The target was a nuclear transport factor 2 family protein from Clostridia.

Target sequence: MKIQEVLLNYIKGTYESHIPLLRSCFHESAKMTGYLGDTLVDGTPEPFFEDMASGPSMALGKEPYEAEIQFIHITGRTASAAVHETGFRGNTCLTDYFQLLKLEDGSWKIVSKTFTTTEQ

Starting nanobody, numbered sequentially along the chain: QVQLQESGGGLVQPGGSLRLSCAASGDISDFSVVGWYRQAPGHQRELVAVKDSGDWAKYTESVKGRFTISRDNARKMVYLQMNSLKPEDTAVYYCNAGVPELTGNRLRPYDYWGQGTQVTVSS

All the structures and binding effects here were computed rather than measured, and they could be mistaken.

## Position 33

We begin in the binder's CDR1, with valine 33 to leucine. The valine rested against the target's Ala59 and Lys62. This replacement was a large loss for predicted binding, and the starting sequence remained the working design. The candidate could not be placed reliably on the target, so it is only a guess that the longer side chain lacked room.

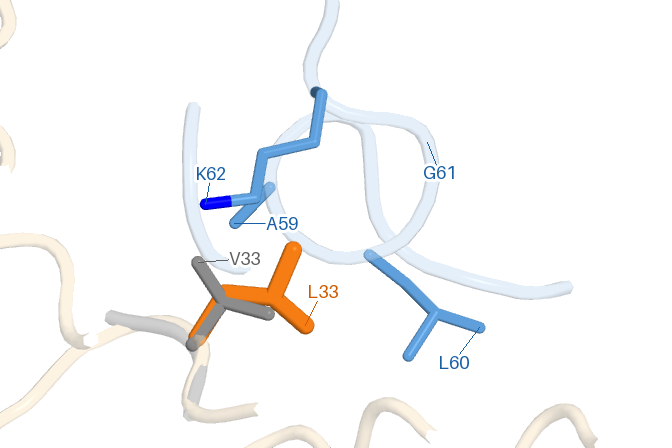
Valine 33 (gray) to leucine (orange), with the candidate laid onto the earlier pose and target Ala59, Leu60, Gly61 and Lys62 in blue. Here and below, any dashes link polar atoms that lie close in one sampled model; the text counts only contacts that most of the models share.

## Positions 33 and 56

Next came valine 33 to leucine together with tryptophan 56 to lysine. That CDR2 tryptophan lay on target Gly55 and Pro56, hydrogen-bonding to the glycine's backbone. The binder bearing both was predicted to fall far short of the working design. Leu33 touched only target Ala59, Lys56 found no lasting partner, and binder Asp52 let go of target Ser57 and Leu60. The leucine had been very costly alone, so we need not blame the lysine.

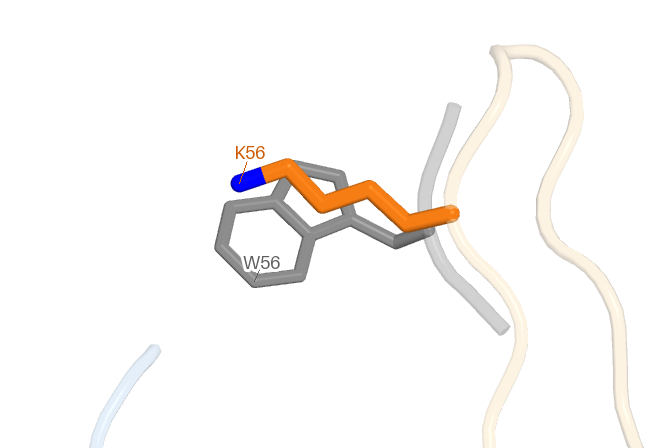
Tryptophan 56 to lysine, with the old binder laid onto the new pose and no target residue within drawing range.

## Positions 96 and 108

In CDR3, asparagine 96 to tyrosine came with arginine 108 to tyrosine. The asparagine hydrogen-bonded to target Lys62, and the arginine leaned on target Glu66. When introduced into this binder, the pair impaired predicted binding and was dropped. Tyr96 only grazed Lys62, Tyr108 made no stable contact, and binder Leu107 lost its backbone bond to target Ala67. Bulky rings may have suited these charged partners poorly, though neither was tested alone.

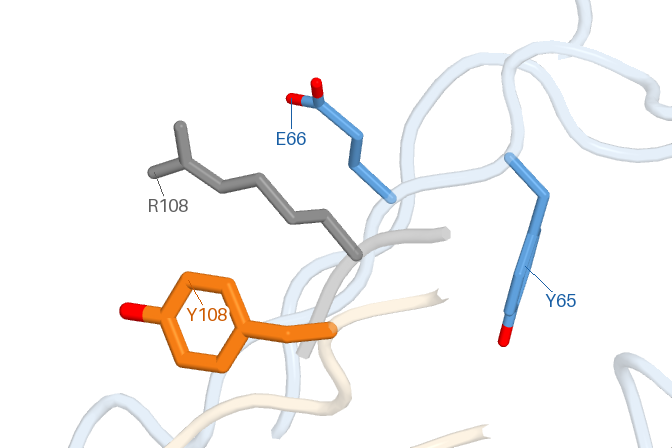
Arginine 108 to tyrosine, beside target Tyr65 and Glu66.

## Position 98

Now consider glycine 98 to serine, at a CDR3 position that just brushed target Lys62. If serine went in, the prediction said, binding would weaken, so the glycine stayed. Ser98 lightly touched target Tyr15 and Lys62, while binder Asn105 lost a hydrogen bond to target Gln4. Those contacts explain little; perhaps the loop needed glycine's backbone freedom.

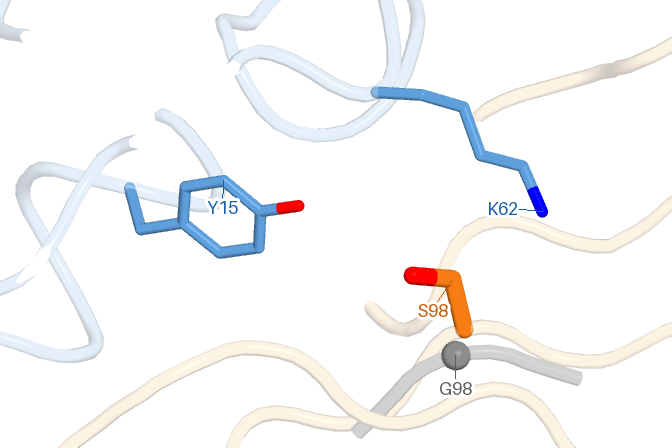
Glycine 98 to serine, near target Tyr15 and Lys62.

## Position 52

Back in CDR2, the replacement was aspartate 52 to tyrosine. The aspartate hydrogen-bonded to target Ser57 and sat against Leu60. Against the working design, this candidate likely lost on predicted binding, and by a wide margin. The tyrosine touched both residues, but its hydrogen bond went to the backbone of target Glu16. Meanwhile binder Ser32 lost target Tyr15 and Glu16, and binder Val33 lost target Lys62. Accommodating the ring seems to have dislodged CDR1.

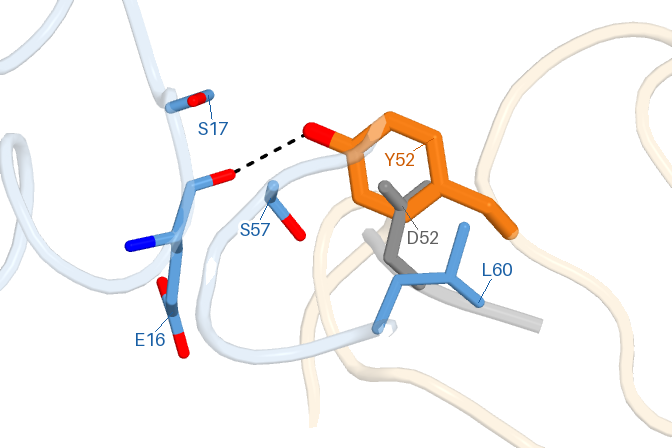
Aspartate 52 to tyrosine, among target Glu16, Ser17, Ser57 and Leu60.

## Position 107

Leucine 107 to valine altered a CDR3 residue that contacted target Ile11 and paired, backbone to backbone, with target Ala67. Once valine was in the sequence, predicted affinity was higher, and this became the working design. Both contacts survived. Elsewhere, binder Ser53, Trp56 and Leu102 picked up target Glu16, Leu60 and Gln4, respectively, although binder Asn105 lost its bond to Gln4. Valine favors an extended backbone, which may have suited pairing with the target's strand.

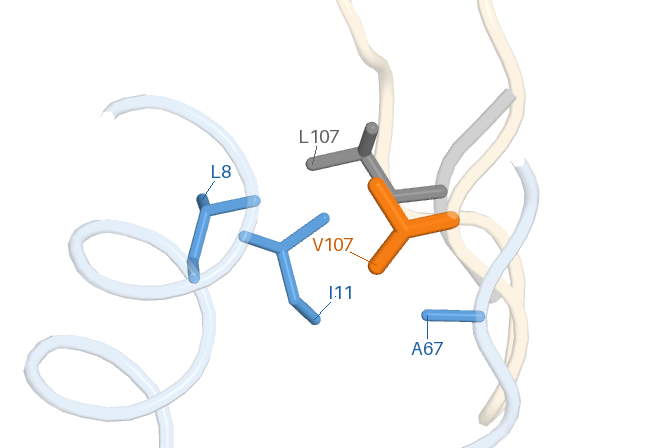
Leucine 107 to valine, with target Leu8, Ile11 and Ala67.

## Positions 56 and 102

This candidate combined tryptophan 56 to arginine with leucine 102 to glycine. The tryptophan now covered target Gly55, Pro56 and Leu60, and the CDR3 leucine met target Gln4. The combination was a loss for predicted binding and was set aside. Arg56 bonded to the backbone of target Glu16 and Ser17, Gly102 had no dependable contact, and binder Pro100, Asn105 and Arg106 each gave up an interaction. Glycine may have loosened CDR3, but the arginine could share the blame.

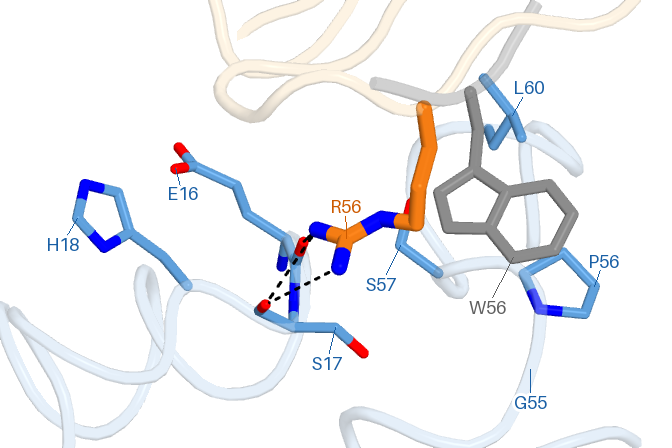
Tryptophan 56 to arginine, with target residues including Glu16, Ser17, Gly55, Pro56 and Leu60.

## Positions 30 and 56

Then aspartate 30 to serine accompanied tryptophan 56 to valine. The CDR1 aspartate hardly reached target Lys12, while the tryptophan occupied the same patch as before. The binder bearing both was predicted to perform like the working design, which stayed in place. Ser30's backbone bonded to Lys12, and Val56 kept only target Leu60. Either the ring was dispensable or the new bond compensated.

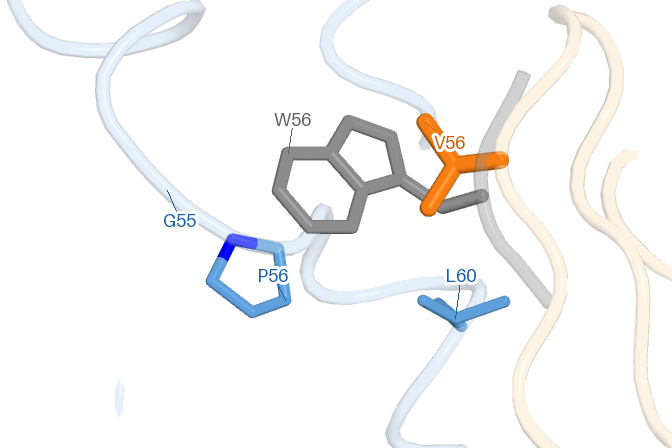
Tryptophan 56 to valine, beside target Gly55, Pro56 and Leu60.

## Positions 30 and 56 again

From the same starting contacts came aspartate 30 to glutamate and tryptophan 56 to glycine. When introduced, they had no clear effect on predicted binding and were not kept. Glu30 merely skimmed target Lys12, as Gly56 did target Leu60. With no new bond to compensate, the tryptophan apparently mattered less than its size suggested.

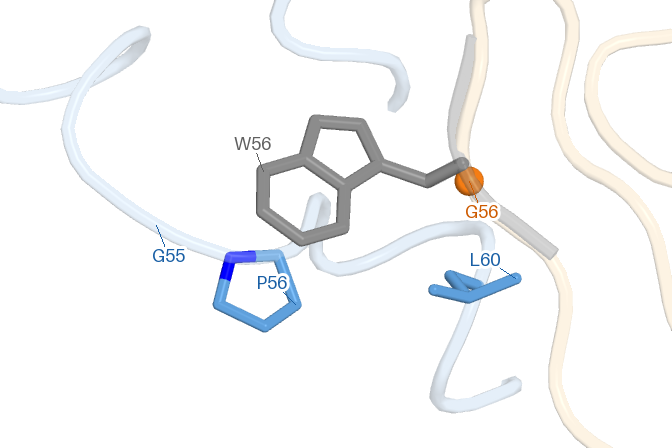
Tryptophan 56 to glycine, beside target Gly55, Pro56 and Leu60.

## Positions 50 and 100

Here we have valine 50 to alanine and proline 100 to leucine. The CDR2 valine contacted target Leu60; the CDR3 proline lay against target Lys12 and Tyr15. If both were introduced, binding was expected to improve, and both entered the working design. Ala50 scarcely met Leu60, and binder Trp56 and Leu102 lost target Leu60 and Gln4, respectively. But Leu100 kept the proline's partners and added target Ile11. Fuller nonpolar coverage of that helix is a plausible reason, although neither replacement was isolated.

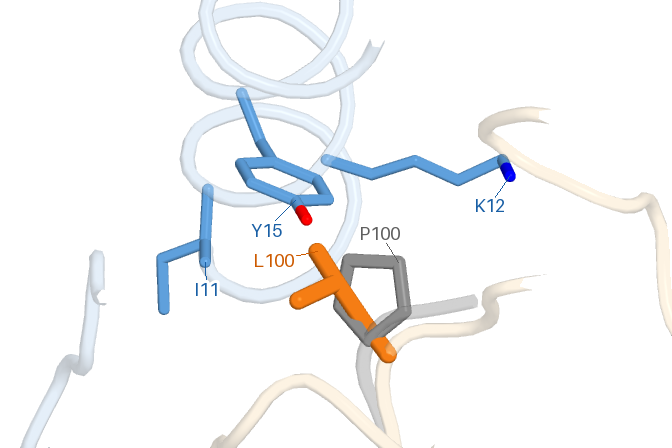
Proline 100 to leucine, with target Ile11, Lys12 and Tyr15.

## Positions 53 and 54

Two CDR2 neighbors changed together, serine 53 to valine and glycine 54 to asparagine. The serine hydrogen-bonded to target Glu16, and the glycine had no regular partner. Against the working design, the pair likely won on predicted binding, and it was carried forward. Val53 settled against target Glu16 and His18, Asn54 bonded to the backbone of target Glu16 and Ser17, and binder Asp52 added a bond to the backbone of target Ser57. Together they probably secured CDR2 where the target's helix ends, leaving backbone groups available to an amide.

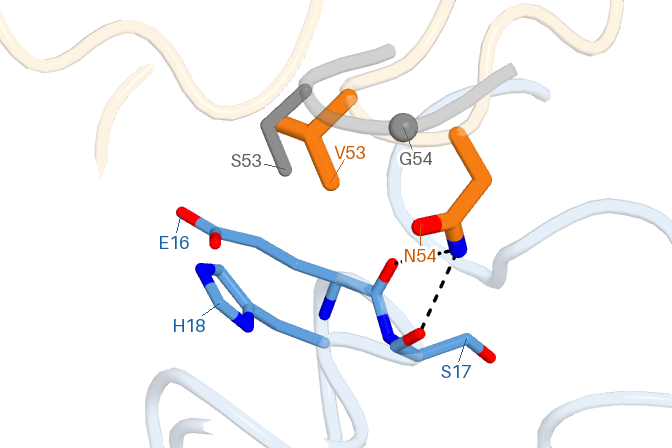
Serine 53 to valine and glycine 54 to asparagine, with target Glu16, Ser17 and His18.

## Positions 54 and 107

Asparagine 54 to leucine was paired with valine 107 to alanine. The asparagine made those backbone bonds, and the valine engaged target Ile11 and Ala67. Once both were in the sequence, computed affinity was lower, so neither stayed. Leu54, whose side chain cannot hydrogen-bond, simply rested on target Ser17. Ala107 kept the Ala67 bond but no longer reached Ile11, and other CDR2 contacts slipped. Either replacement could account for the decline.

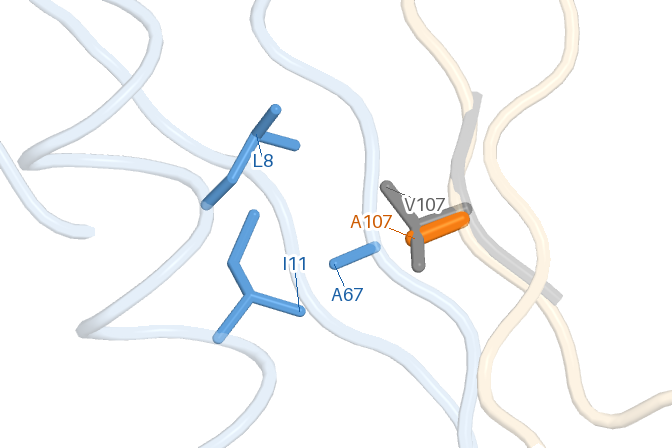
Valine 107 to alanine, with target Leu8, Ile11 and Ala67.

## Position 32

Serine 32 to arginine changed a CDR1 residue tucked against target Tyr15 and Glu16 and hydrogen-bonded to the latter. It was a loss for modelled binding, and the serine remained. Despite their opposite charges, Arg32 only brushed Glu16. Binder Val33 lost target Lys62, and binder Asn54 lost its Glu16 bond. The site was probably too tight for arginine.

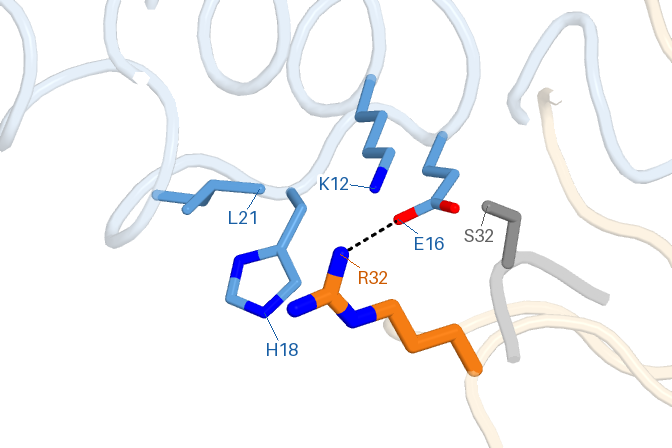
Serine 32 to arginine, with the old binder laid onto the new pose near target Lys12, Glu16, His18 and Leu21.

## Position 105

What about asparagine 105 to arginine? This CDR3 asparagine hydrogen-bonded to target Glu68 and the backbone of Ile69. The binder bearing arginine was predicted to match the working design and did not displace it. Arg105 formed a salt bridge with Glu68 and preserved the backbone pairing, but gave up the side-chain bond to Ile69. That looked like an even trade.

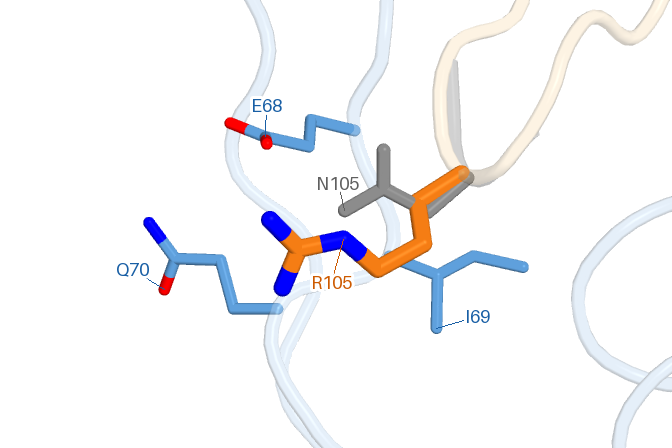
Asparagine 105 to arginine, along target Glu68, Ile69 and Gln70.

## Positions 52 and 109

Aspartate 52 to glutamine arrived with proline 109 to tryptophan. The aspartate held target Ser57 and Leu60, while the CDR3 proline nestled against target Tyr15 and Tyr65. When introduced together, they severely impaired predicted binding and were discarded. Gln52 still bonded to Ser57's side chain but exchanged its backbone for that of target Glu16, and Trp109 lost Tyr65. CDR1 contacts slipped much as they had with binder Tyr52, hinting that position 52 needed a short residue, though the tryptophan may also have hurt.

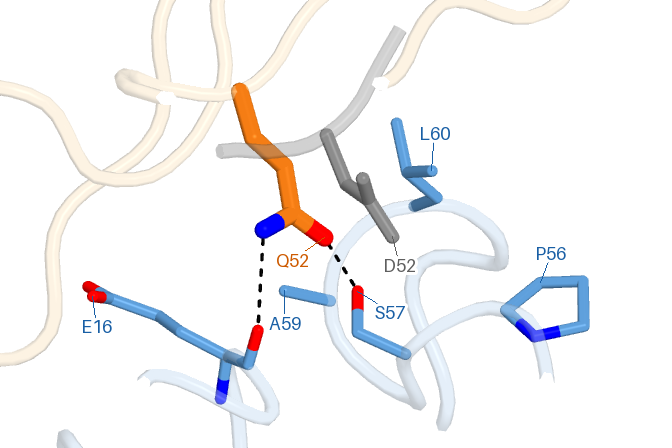
Aspartate 52 to glutamine, among target Glu16, Pro56, Ser57, Ala59 and Leu60.

## Positions 56 and 57

Another candidate carried tryptophan 56 to lysine and alanine 57 to threonine. The tryptophan sat on target Gly55 and Pro56, and the alanine grazed target Leu60. If both went in, binding was expected to stay about the same, so the working design stood. Both new residues made only glancing contacts, and binder Asp52 lost part of its hold on target Ser57. Again, position 56 appeared tolerant.

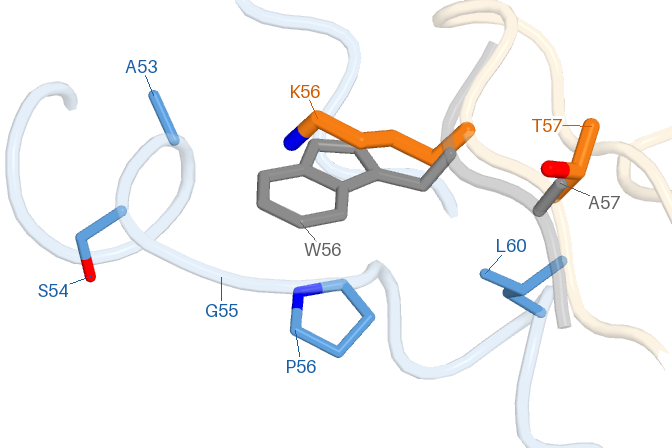
Tryptophan 56 to lysine and alanine 57 to threonine, near target Ala53, Gly55, Pro56 and Leu60.

## What the predictions favored

The best design overall carried valine 50 to alanine, serine 53 to valine, glycine 54 to asparagine, proline 100 to leucine and leucine 107 to valine. It was predicted to bind far better than the start, with a confidently modelled interface.

Its sequence: QVQLQESGGGLVQPGGSLRLSCAASGDISDFSVVGWYRQAPGHQRELVAAKDVNDWAKYTESVKGRFTISRDNARKMVYLQMNSLKPEDTAVYYCNAGVLELTGNRVRPYDYWGQGTQVTVSS

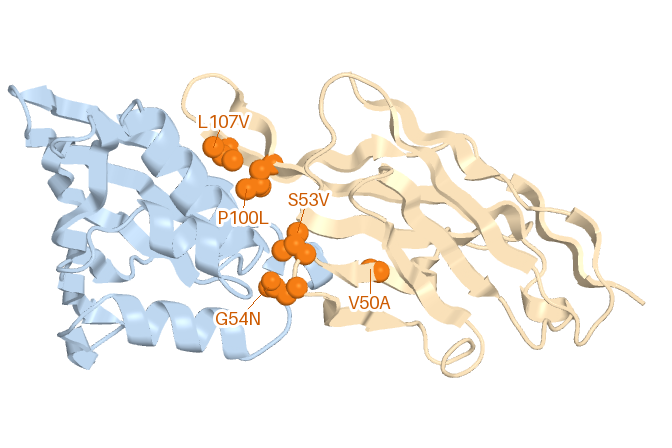
The whole final complex, with the target pale blue, the binder pale orange and side chains that differ from the start as orange spheres.

So what did this target want? In CDR3, the predictions favored nonpolar side chains facing the target's helix: Leu100 and Val107 on its Ile11, and Pro109 on its Tyr15. Binder positions 105 and 107 paired with the target's strand through their backbones. Around them, binder Arg106 and Arg108 met the negative charge of target Glu66, while binder Asn96 and Asp111 held target Lys62.

In CDR1 and CDR2, they favored compact residues: Ser32, Val53 and Asn54 around target Glu16, Val33 against target Ala59, and Asp52 bonded to target Ser57. Binder positions 30 and 56 seemed more forgiving.

Above all, the predictions argued against enlarging binder residues 32, 33 and 52, even when a charge match looked tempting. They also disfavored serine at 98 and, on the less certain evidence of paired replacements, tyrosines at 96 and 108 or stripping the nonpolar side chains from 102 and 107.